The surface this binder covers is a patch of short helices and loops on a PAS domain S-box protein from Methanomicrobiales, mixing hydrophobic side chains, charged ones and exposed backbone. The binder is a 74-residue minibinder. All structures and changes in binding described here are predictions, not measurements.

Target sequence: MKPKMEGYCEEIINFLPDATFVIDLDGKVIAWNHALENITGVTASQMLGKGNYAYAIPFYGERKPMLSNLILLPDEEIEKRYNHINRDGDTLVVDIFIPSFGKDGTYFWAKASPLYDPGGNVVGAIETIRDITDRVKAENEIKKNCSTFGGDY

Starting binder: GKFKGMTIEELLRYMNQYAKEPEARVQANIEYVRENPDLTPAEKAQVIDIAVFYLEIVIGDEERARRVAADLLQ

Modelled complex:
Amino acid sequence: MKPKMEGYCEEIINFLPDATFVIDLDGKVIAWNHALENITGVTASQMLGKGNYAYAIPFYGERKPMLSNLILLPDEEIEKRYNHINRDGDTLVVDIFIPSFGKDGTYFWAKASPLYDPGGNVVGAIETIRDITDRVKAENEIKKNCSTFGGDY
Amino acid sequence: GKFKGMTIEELLRYMNQYAKEPEARVQANIEYVRENPDLTPAEKAQVIDIAVFYLEIVIGDEERARRVAADLLQ
């Protein structure tokens, strides 16, 4: 029987309004909140224990590393291969457009950080994902209304 | 059929409209592969892997996932 603290961890992550999941060092899901169930159509009971980048499929239609996988790489590997992703201390942050998600594509903000044990050792990672499409569209309308000539921003 | 000539991006957009209908997602991937014989091996594998994901993980039918994968890879 699992301790009550594991039940509280589930309640805490489900309190979060943004889609959130947690992986262990092997990239296997150990938490999957209600917000993530809603946007993916995949339940926690279906995804818990799954690895091999399965959690990327609902977003990208393919298995690929997510920010939570990338933050667990050695710093040298991140810098060498993923230097285009914004890094803020122990976190990775990205704005990304996924054209295949939703009717007209979706703009996402995503952030991932390591999880540590009491000894300071990394034991997994947490990733949160937010649909920012309305914000991006509102910002684009302001730029369009204020500009006399188009240009990339 | 309805999937002939669709890009994979268009297929994914179609399926995401039906997020809570895993059988419809699976069927769309199967029909897409059958209707588009000119897919590259990588494209074909991607679409098959999506069908297998929904069959194994969401629907829970591993036997059907194996049969679908074997069928479509030929």
């Amino acid at each position: 029987m699992k301790p009550k603290m594991e039940g509280y961890c589930e309640e805490i992550i489900n309190f979060l309004p943004d889609a959130t999941f947690v992986i262990d060092l092997d990239g296997k899901v150990i938490a999957w909140n209600h917000a993530l169930e809603n946007i993916t159509g995949v339940t926690a009971s279906q995804m818990l224990g799954k690895g091999n980048y399965a959690y990327a499929i609902p977003f990208y239609g393919e298995r690929k590393p997510m920010l939570s996988n990338l933050i667990l790489l050695p710093d040298e590997e991140i810098e060498k291969r993923y230097n285009h992703i914004n890094r803020d201390g122990d976190t990775l942050v990205v704005d990304i457009f996924i054209p295949s998600f939703g009717k007209d594509g979706t703009y996402f903000w995503a952030k991932a950080s390591p999880l540590y044990d009491p000894g300071g050792n990394v034991v997994g990672a947490i990733e949160t994902i937010r649909d920012i499409t309305d914000r991006v569209k509102a910002e684009n309308e302001i730029k369009k209304n204020c500009s006399t000539f188009g240009g990339d921003y | 059929g309805k999937f002939k000539g669709m890009t994979i991006e268009e297929l994914l957009r179609y399926m995401n409209q039906y997020a809570k209908e895993p059988e419809a997602r699976v069927q769309a991937n199967i029909e897409y592969v059958r209707e588009n014989p000119d897919l590259t091996p990588a494209e074909k594998a991607q679409v098959i892997d999506i069908a297998v994901f929904y069959l194994e993980i969401v629907i829970g039918d591993e036997e059907r996932a194996r049969r679908v994968a074997a069928d479509l890879l030929q």

At the outset, the binder's helix 1 lies along the target loop at P99 to F101, while helix 3 spans target residues from V42 to R63. Each candidate carries one or more swaps in the binder and is compared with the parent sequence, the best design up to that point.

What does E9V+L55I, in helices 1 and 3, do to the starting design?

Result: The pair is predicted to boost binding greatly and becomes the parent sequence. Binder E9 lay against target P99 and S100. Valine keeps only P99, whose nonpolar ring may suit it, and binder R13 gains contact with target D104. Position 55 has no lasting target contact before or after, and neither swap can be credited alone.

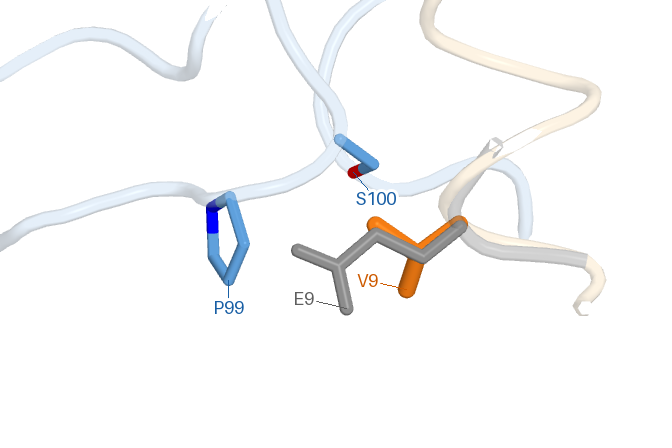
E9V beside target P99 and S100, with the old side chain gray, the new one orange and target residues blue. Here and below, any dashes link polar atoms that lie close in one sampled model; the text follows the consensus of the predictions, so the two can differ.

What happens with F53D, in helix 3?

Result: It is expected to hurt badly. The binder's phenylalanine nestles among target V42, M47, A54, I57 and P58, and with aspartate the binder cannot be reliably placed. A short, charged side chain probably cannot fill this hydrophobic pocket and is costly to bury.

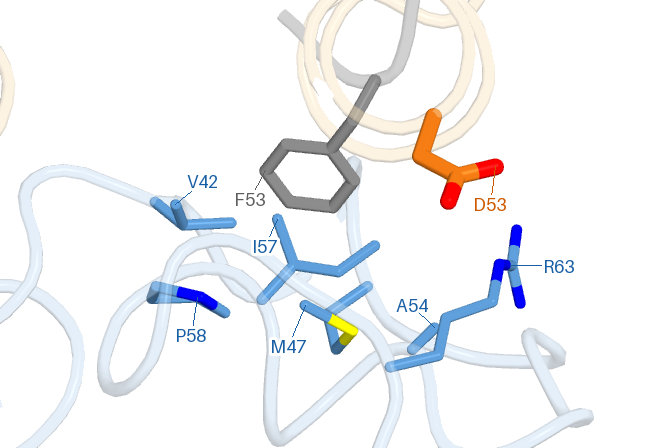
F53D with target V42, M47, A54, I57, P58 and R63.

How does L12T+F53R, in helices 1 and 3, fare?

Result: This candidate is predicted to be very harmful. The binder shifts to another pose. R53 leaves the pocket, forming a salt bridge with target D90, hydrogen bonding to S113 and the P114 backbone, and touching L115. Binder position 12 trades target G61 and S100 for a glancing contact with F15. These new contacts apparently cannot replace the original fit.

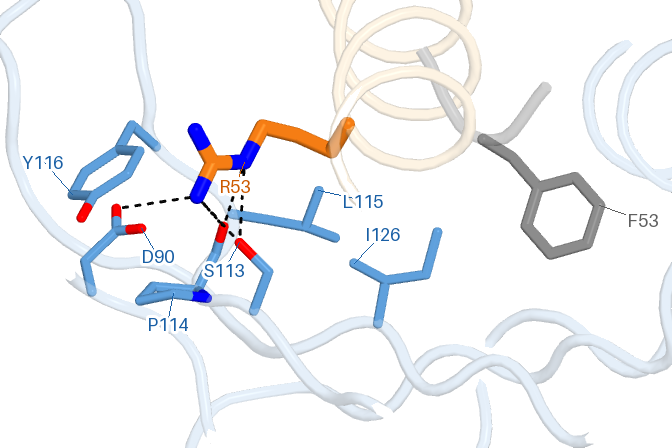
F53R with target D90, S113, P114, L115, Y116 and I126, the old binder laid onto the new pose.

Does G1S, at the binder's N-terminus, make a difference?

Result: It is predicted to be helpful and joins the parent sequence. Neither glycine nor serine holds onto the target, and binder N16 loses its contact with target F101 and a hydrogen bond to the G102 backbone. The contacts do not explain the gain.

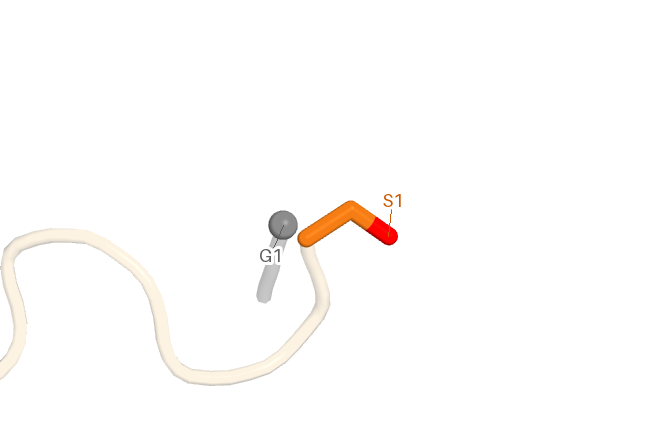
G1S, with no target residue close enough to draw.

What about Q46F+F53L, both in helix 3?

Result: Together they are predicted to diminish binding sharply, leaving the binder's placement uncertain. Binder Q46 hydrogen bonded to the target's G61 backbone and touched E62. Phenylalanine cannot make that bond, and leucine at 53, though hydrophobic, lacks the broad ring that sat in the pocket. Either could be responsible.

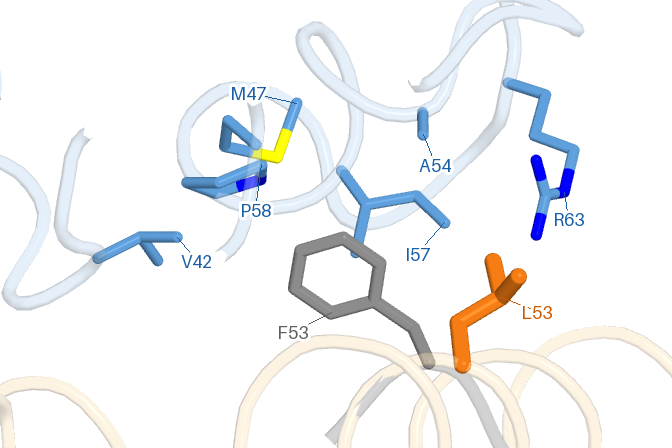
F53L with target V42, M47, A54, I57, P58 and R63, the variant laid onto the earlier design's pose.

What comes of K4R+E35Q, in the opening loop and helix 2?

Result: The combination is expected to hurt a great deal. It keeps one positive charge and removes a negative one, but neither position engages the target before or after, so the contacts offer no reason.

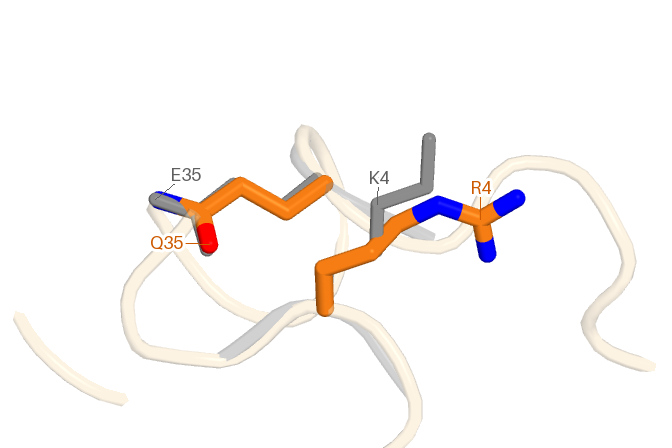
K4R and E35Q, with no target residue close enough to draw.

And K4R by itself?

Result: The lone swap is predicted to be very harmful, so the previous loss did not require E35Q. Position 4 still makes no lasting target contact, and binder N16 even regains its hydrogen bond to the target's G102 backbone. The loss remains unexplained.

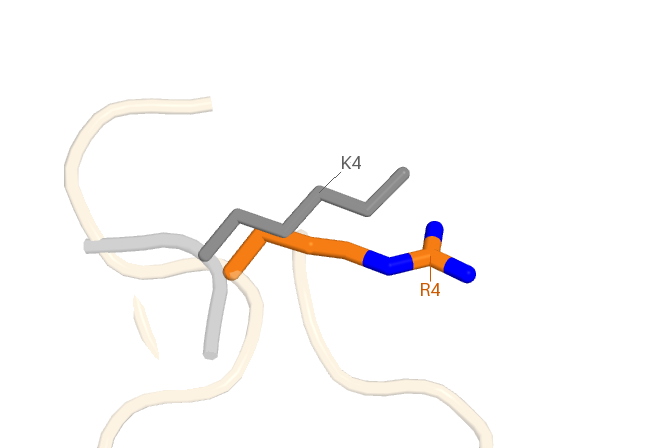
K4R, with no target residue near enough to show.

How does helix 3 take I50M+V58P?

Result: This pair is predicted to diminish binding. Methionine rests against target G61 as isoleucine did. Binder V58, however, touched target V42 and Q46 and hydrogen bonded to Q46 through its backbone, and proline retains none of this. Binder R13 also loses target D104. Proline has no backbone NH and can distort helices, making it the likelier cause, though it is not tested alone.

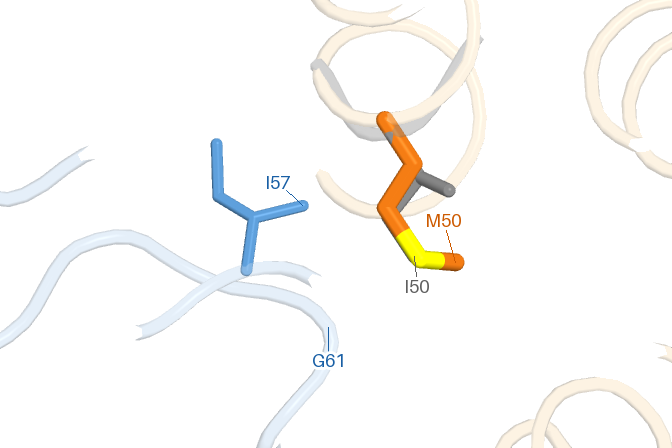
I50M with target I57 and G61.

What follows from A19V+F53D, in a loop and helix 3?

Result: The candidate is expected to hurt severely, and no dependable pose emerges. Binder A19 only brushed target T40 and G41. Aspartate at 53 was already very damaging alone, presumably by vacating the pocket, and the larger valine at 19 does not rescue it.

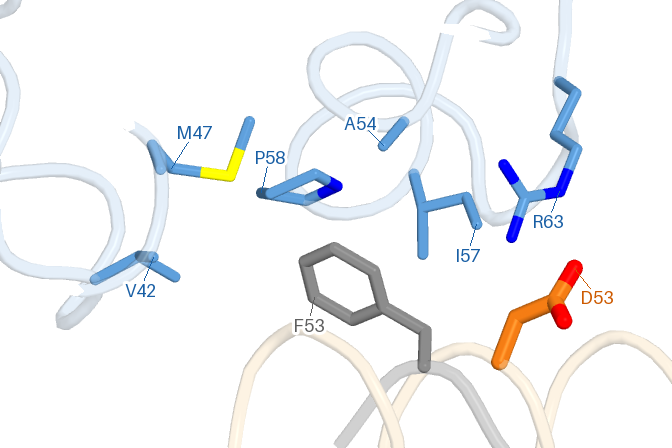
F53D with target V42, M47, A54, I57, P58 and R63, the variant laid onto the earlier design's pose.

Where does R25H+I50S, in helices 2 and 3, lead?

Result: It is predicted to diminish binding greatly. Histidine loses the faint contact binder R25 had with target T40. Binder I50 sat against target G61, whereas serine only grazes G61 and I57. Glycine leaves room for a bulky neighbour, so serine may leave a gap, although R25H could also contribute.

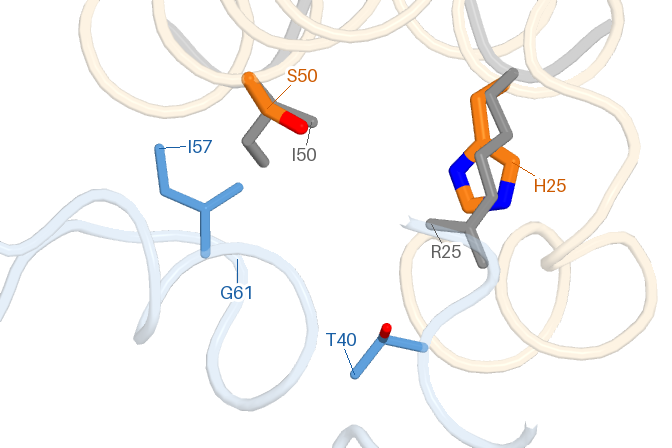
I50S and R25H with target T40, I57 and G61.

What of K4R+N29S, in the opening loop and helix 2?

Result: The pair is predicted to boost binding and is carried into the parent sequence. Neither position has a lasting target contact, but helix 1 changes its grip: binder R13 gives up target S100 and hydrogen bonds to the D104 backbone, while binder Q17 reaches target K103. Since K4R alone did poorly on the same parent, N29S makes the difference here, presumably indirectly.

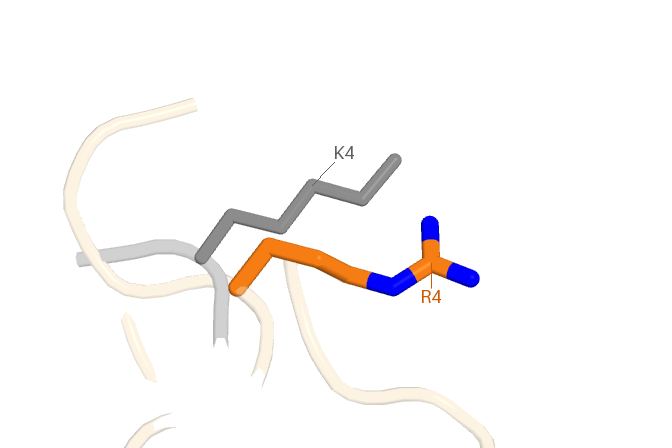
K4R, with no target residue within drawing range.

What is the effect of L12T+Q46R, in helices 1 and 3?

Result: It is predicted to be very harmful. Binder R46 keeps the hydrogen bond to the target's G61 backbone, adds another to the Y60 backbone and forms a salt bridge with E62, while binder V9 gains target S100. But the shorter T12 keeps S100 and loses G61, binder R13 lets go of target D104, and binder N16 loses target G102. A loosened helix 1 may outweigh the gains, though neither swap is isolated.

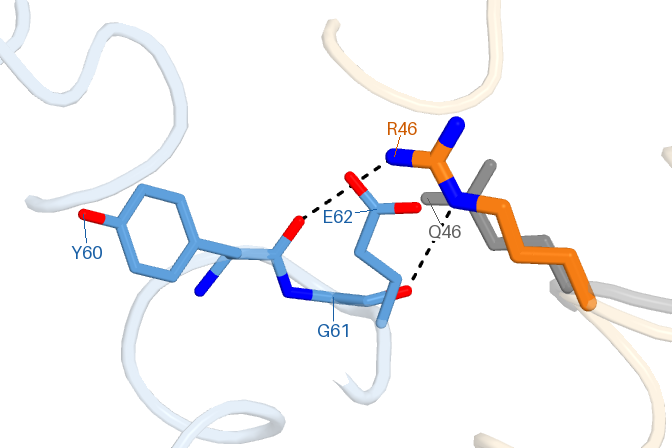
Q46R with target Y60, G61 and E62.

Does R4K+E63A, in the opening loop and helix 4, change anything?

Result: It is predicted to be harmless but no better, so the parent sequence stays. Neither binder position engages the target in either form. Alongside the earlier candidates, this suggests no consistent preference between lysine and arginine at 4.

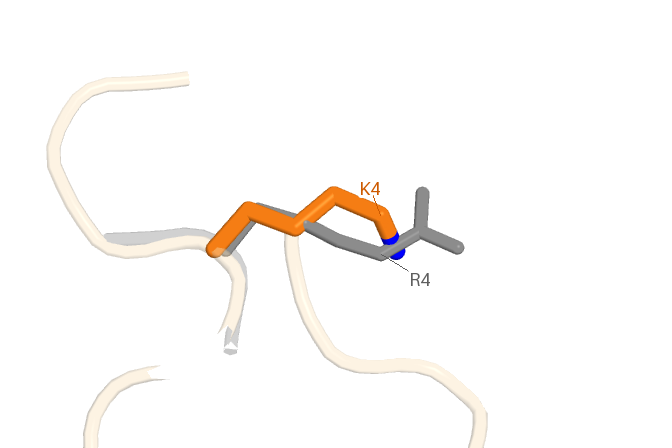
R4K, with no target residue close enough to draw.

How do things go with L12I+F53Y, in helices 1 and 3?

Result: These swaps are expected to hurt greatly, and the binder has no trustworthy placement. Isoleucine branches closer to the backbone than the leucine that met target G61 and S100, and tyrosine adds a hydroxyl to the ring that sat in the hydrophobic pocket. The fit may be too exacting for one or both.

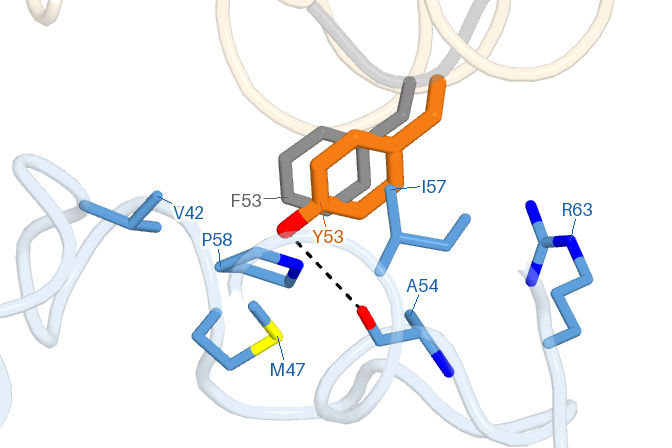
F53Y with target V42, M47, A54, I57, P58 and R63.

What does the charge reversal R13E do in helix 1?

Result: It is predicted to diminish binding sharply. Binder R13 hydrogen bonded to the backbone of target P99 and D104 and lay along K103 and D104. Glutamate merely skims P99, S100, G102 and K103, while binder N16 and Q17 lose target G102 and K103 respectively. It cannot donate hydrogen bonds to backbone carbonyls as arginine can, and D104 may repel it.

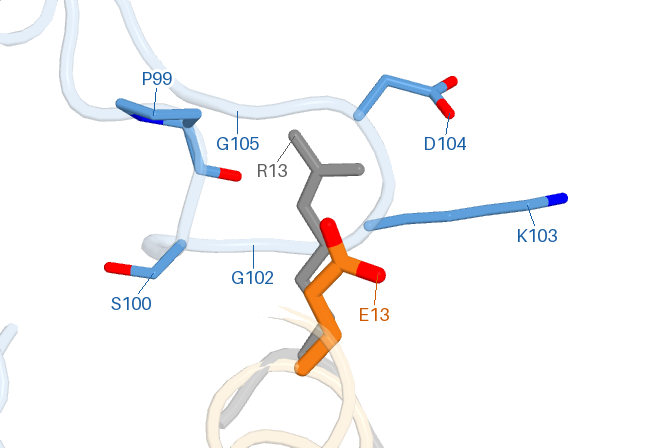
R13E with target P99, S100, G102, K103, D104 and G105.

And Q17E, a turn further along helix 1?

Result: This swap is predicted to be harmless, with no gain, and is not kept. Glutamate touches target K103 just as glutamine did. Despite their opposite charges, no salt bridge appears.

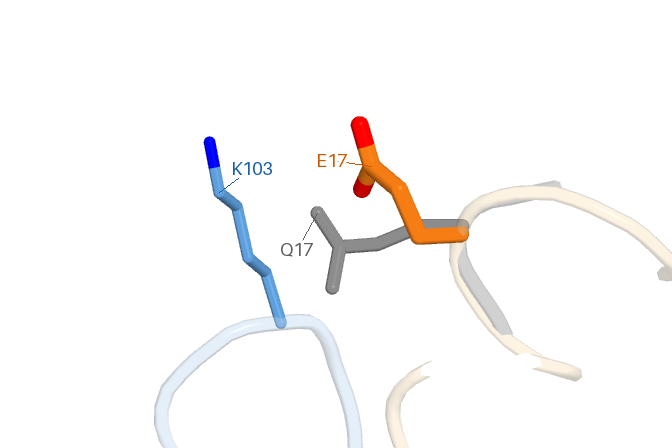
Q17E with target K103.

The best design overall is the candidate that added K4R+N29S. It carries G1S+K4R+E9V+N29S+L55I, has a confidently modelled interface, and is predicted to bind far better than the start.

Final binder: SKFRGMTIVELLRYMNQYAKEPEARVQASIEYVRENPDLTPAEKAQVIDIAVFYIEIVIGDEERARRVAADLLQ

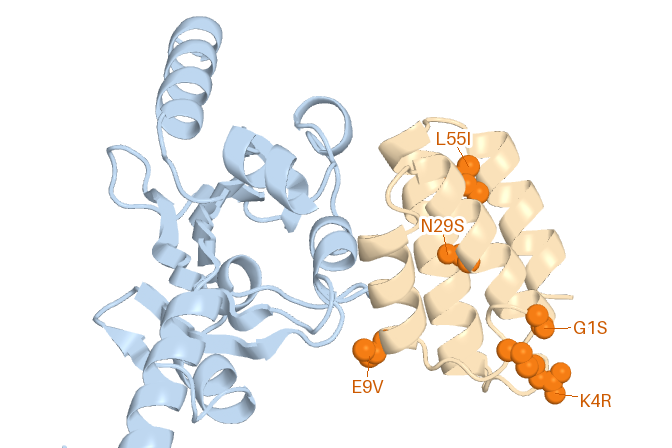
The final complex, with the target pale blue, the binder pale orange and side chains that differ from the start as orange spheres.

For this target, the predictions favor phenylalanine at binder position 53, in the pocket of target V42, M47, A54, I57 and P58. They also favor arginine at binder 13, hydrogen bonding to the backbone of the target's P99 to D104 loop. Single swaps support both choices.

Evidence from combined swaps points to leucine at binder 12 and a bulky hydrophobic residue at 50, both against target G61, along with glutamine at 46 for the G61 backbone and valine at 58 beside target V42 and Q46. Valine at binder 9 fits against target P99, and binder 17 accepts glutamine or glutamate. Binder N16 and I57 complete the interface but are never varied.

The predictions argue against charge at 53, an acid at 13 and, less certainly, small polar residues at 12 or 50 and proline at 58. A new salt bridge is no guarantee of improvement, and swaps away from the interface can move predicted binding either way for reasons the contacts do not reveal.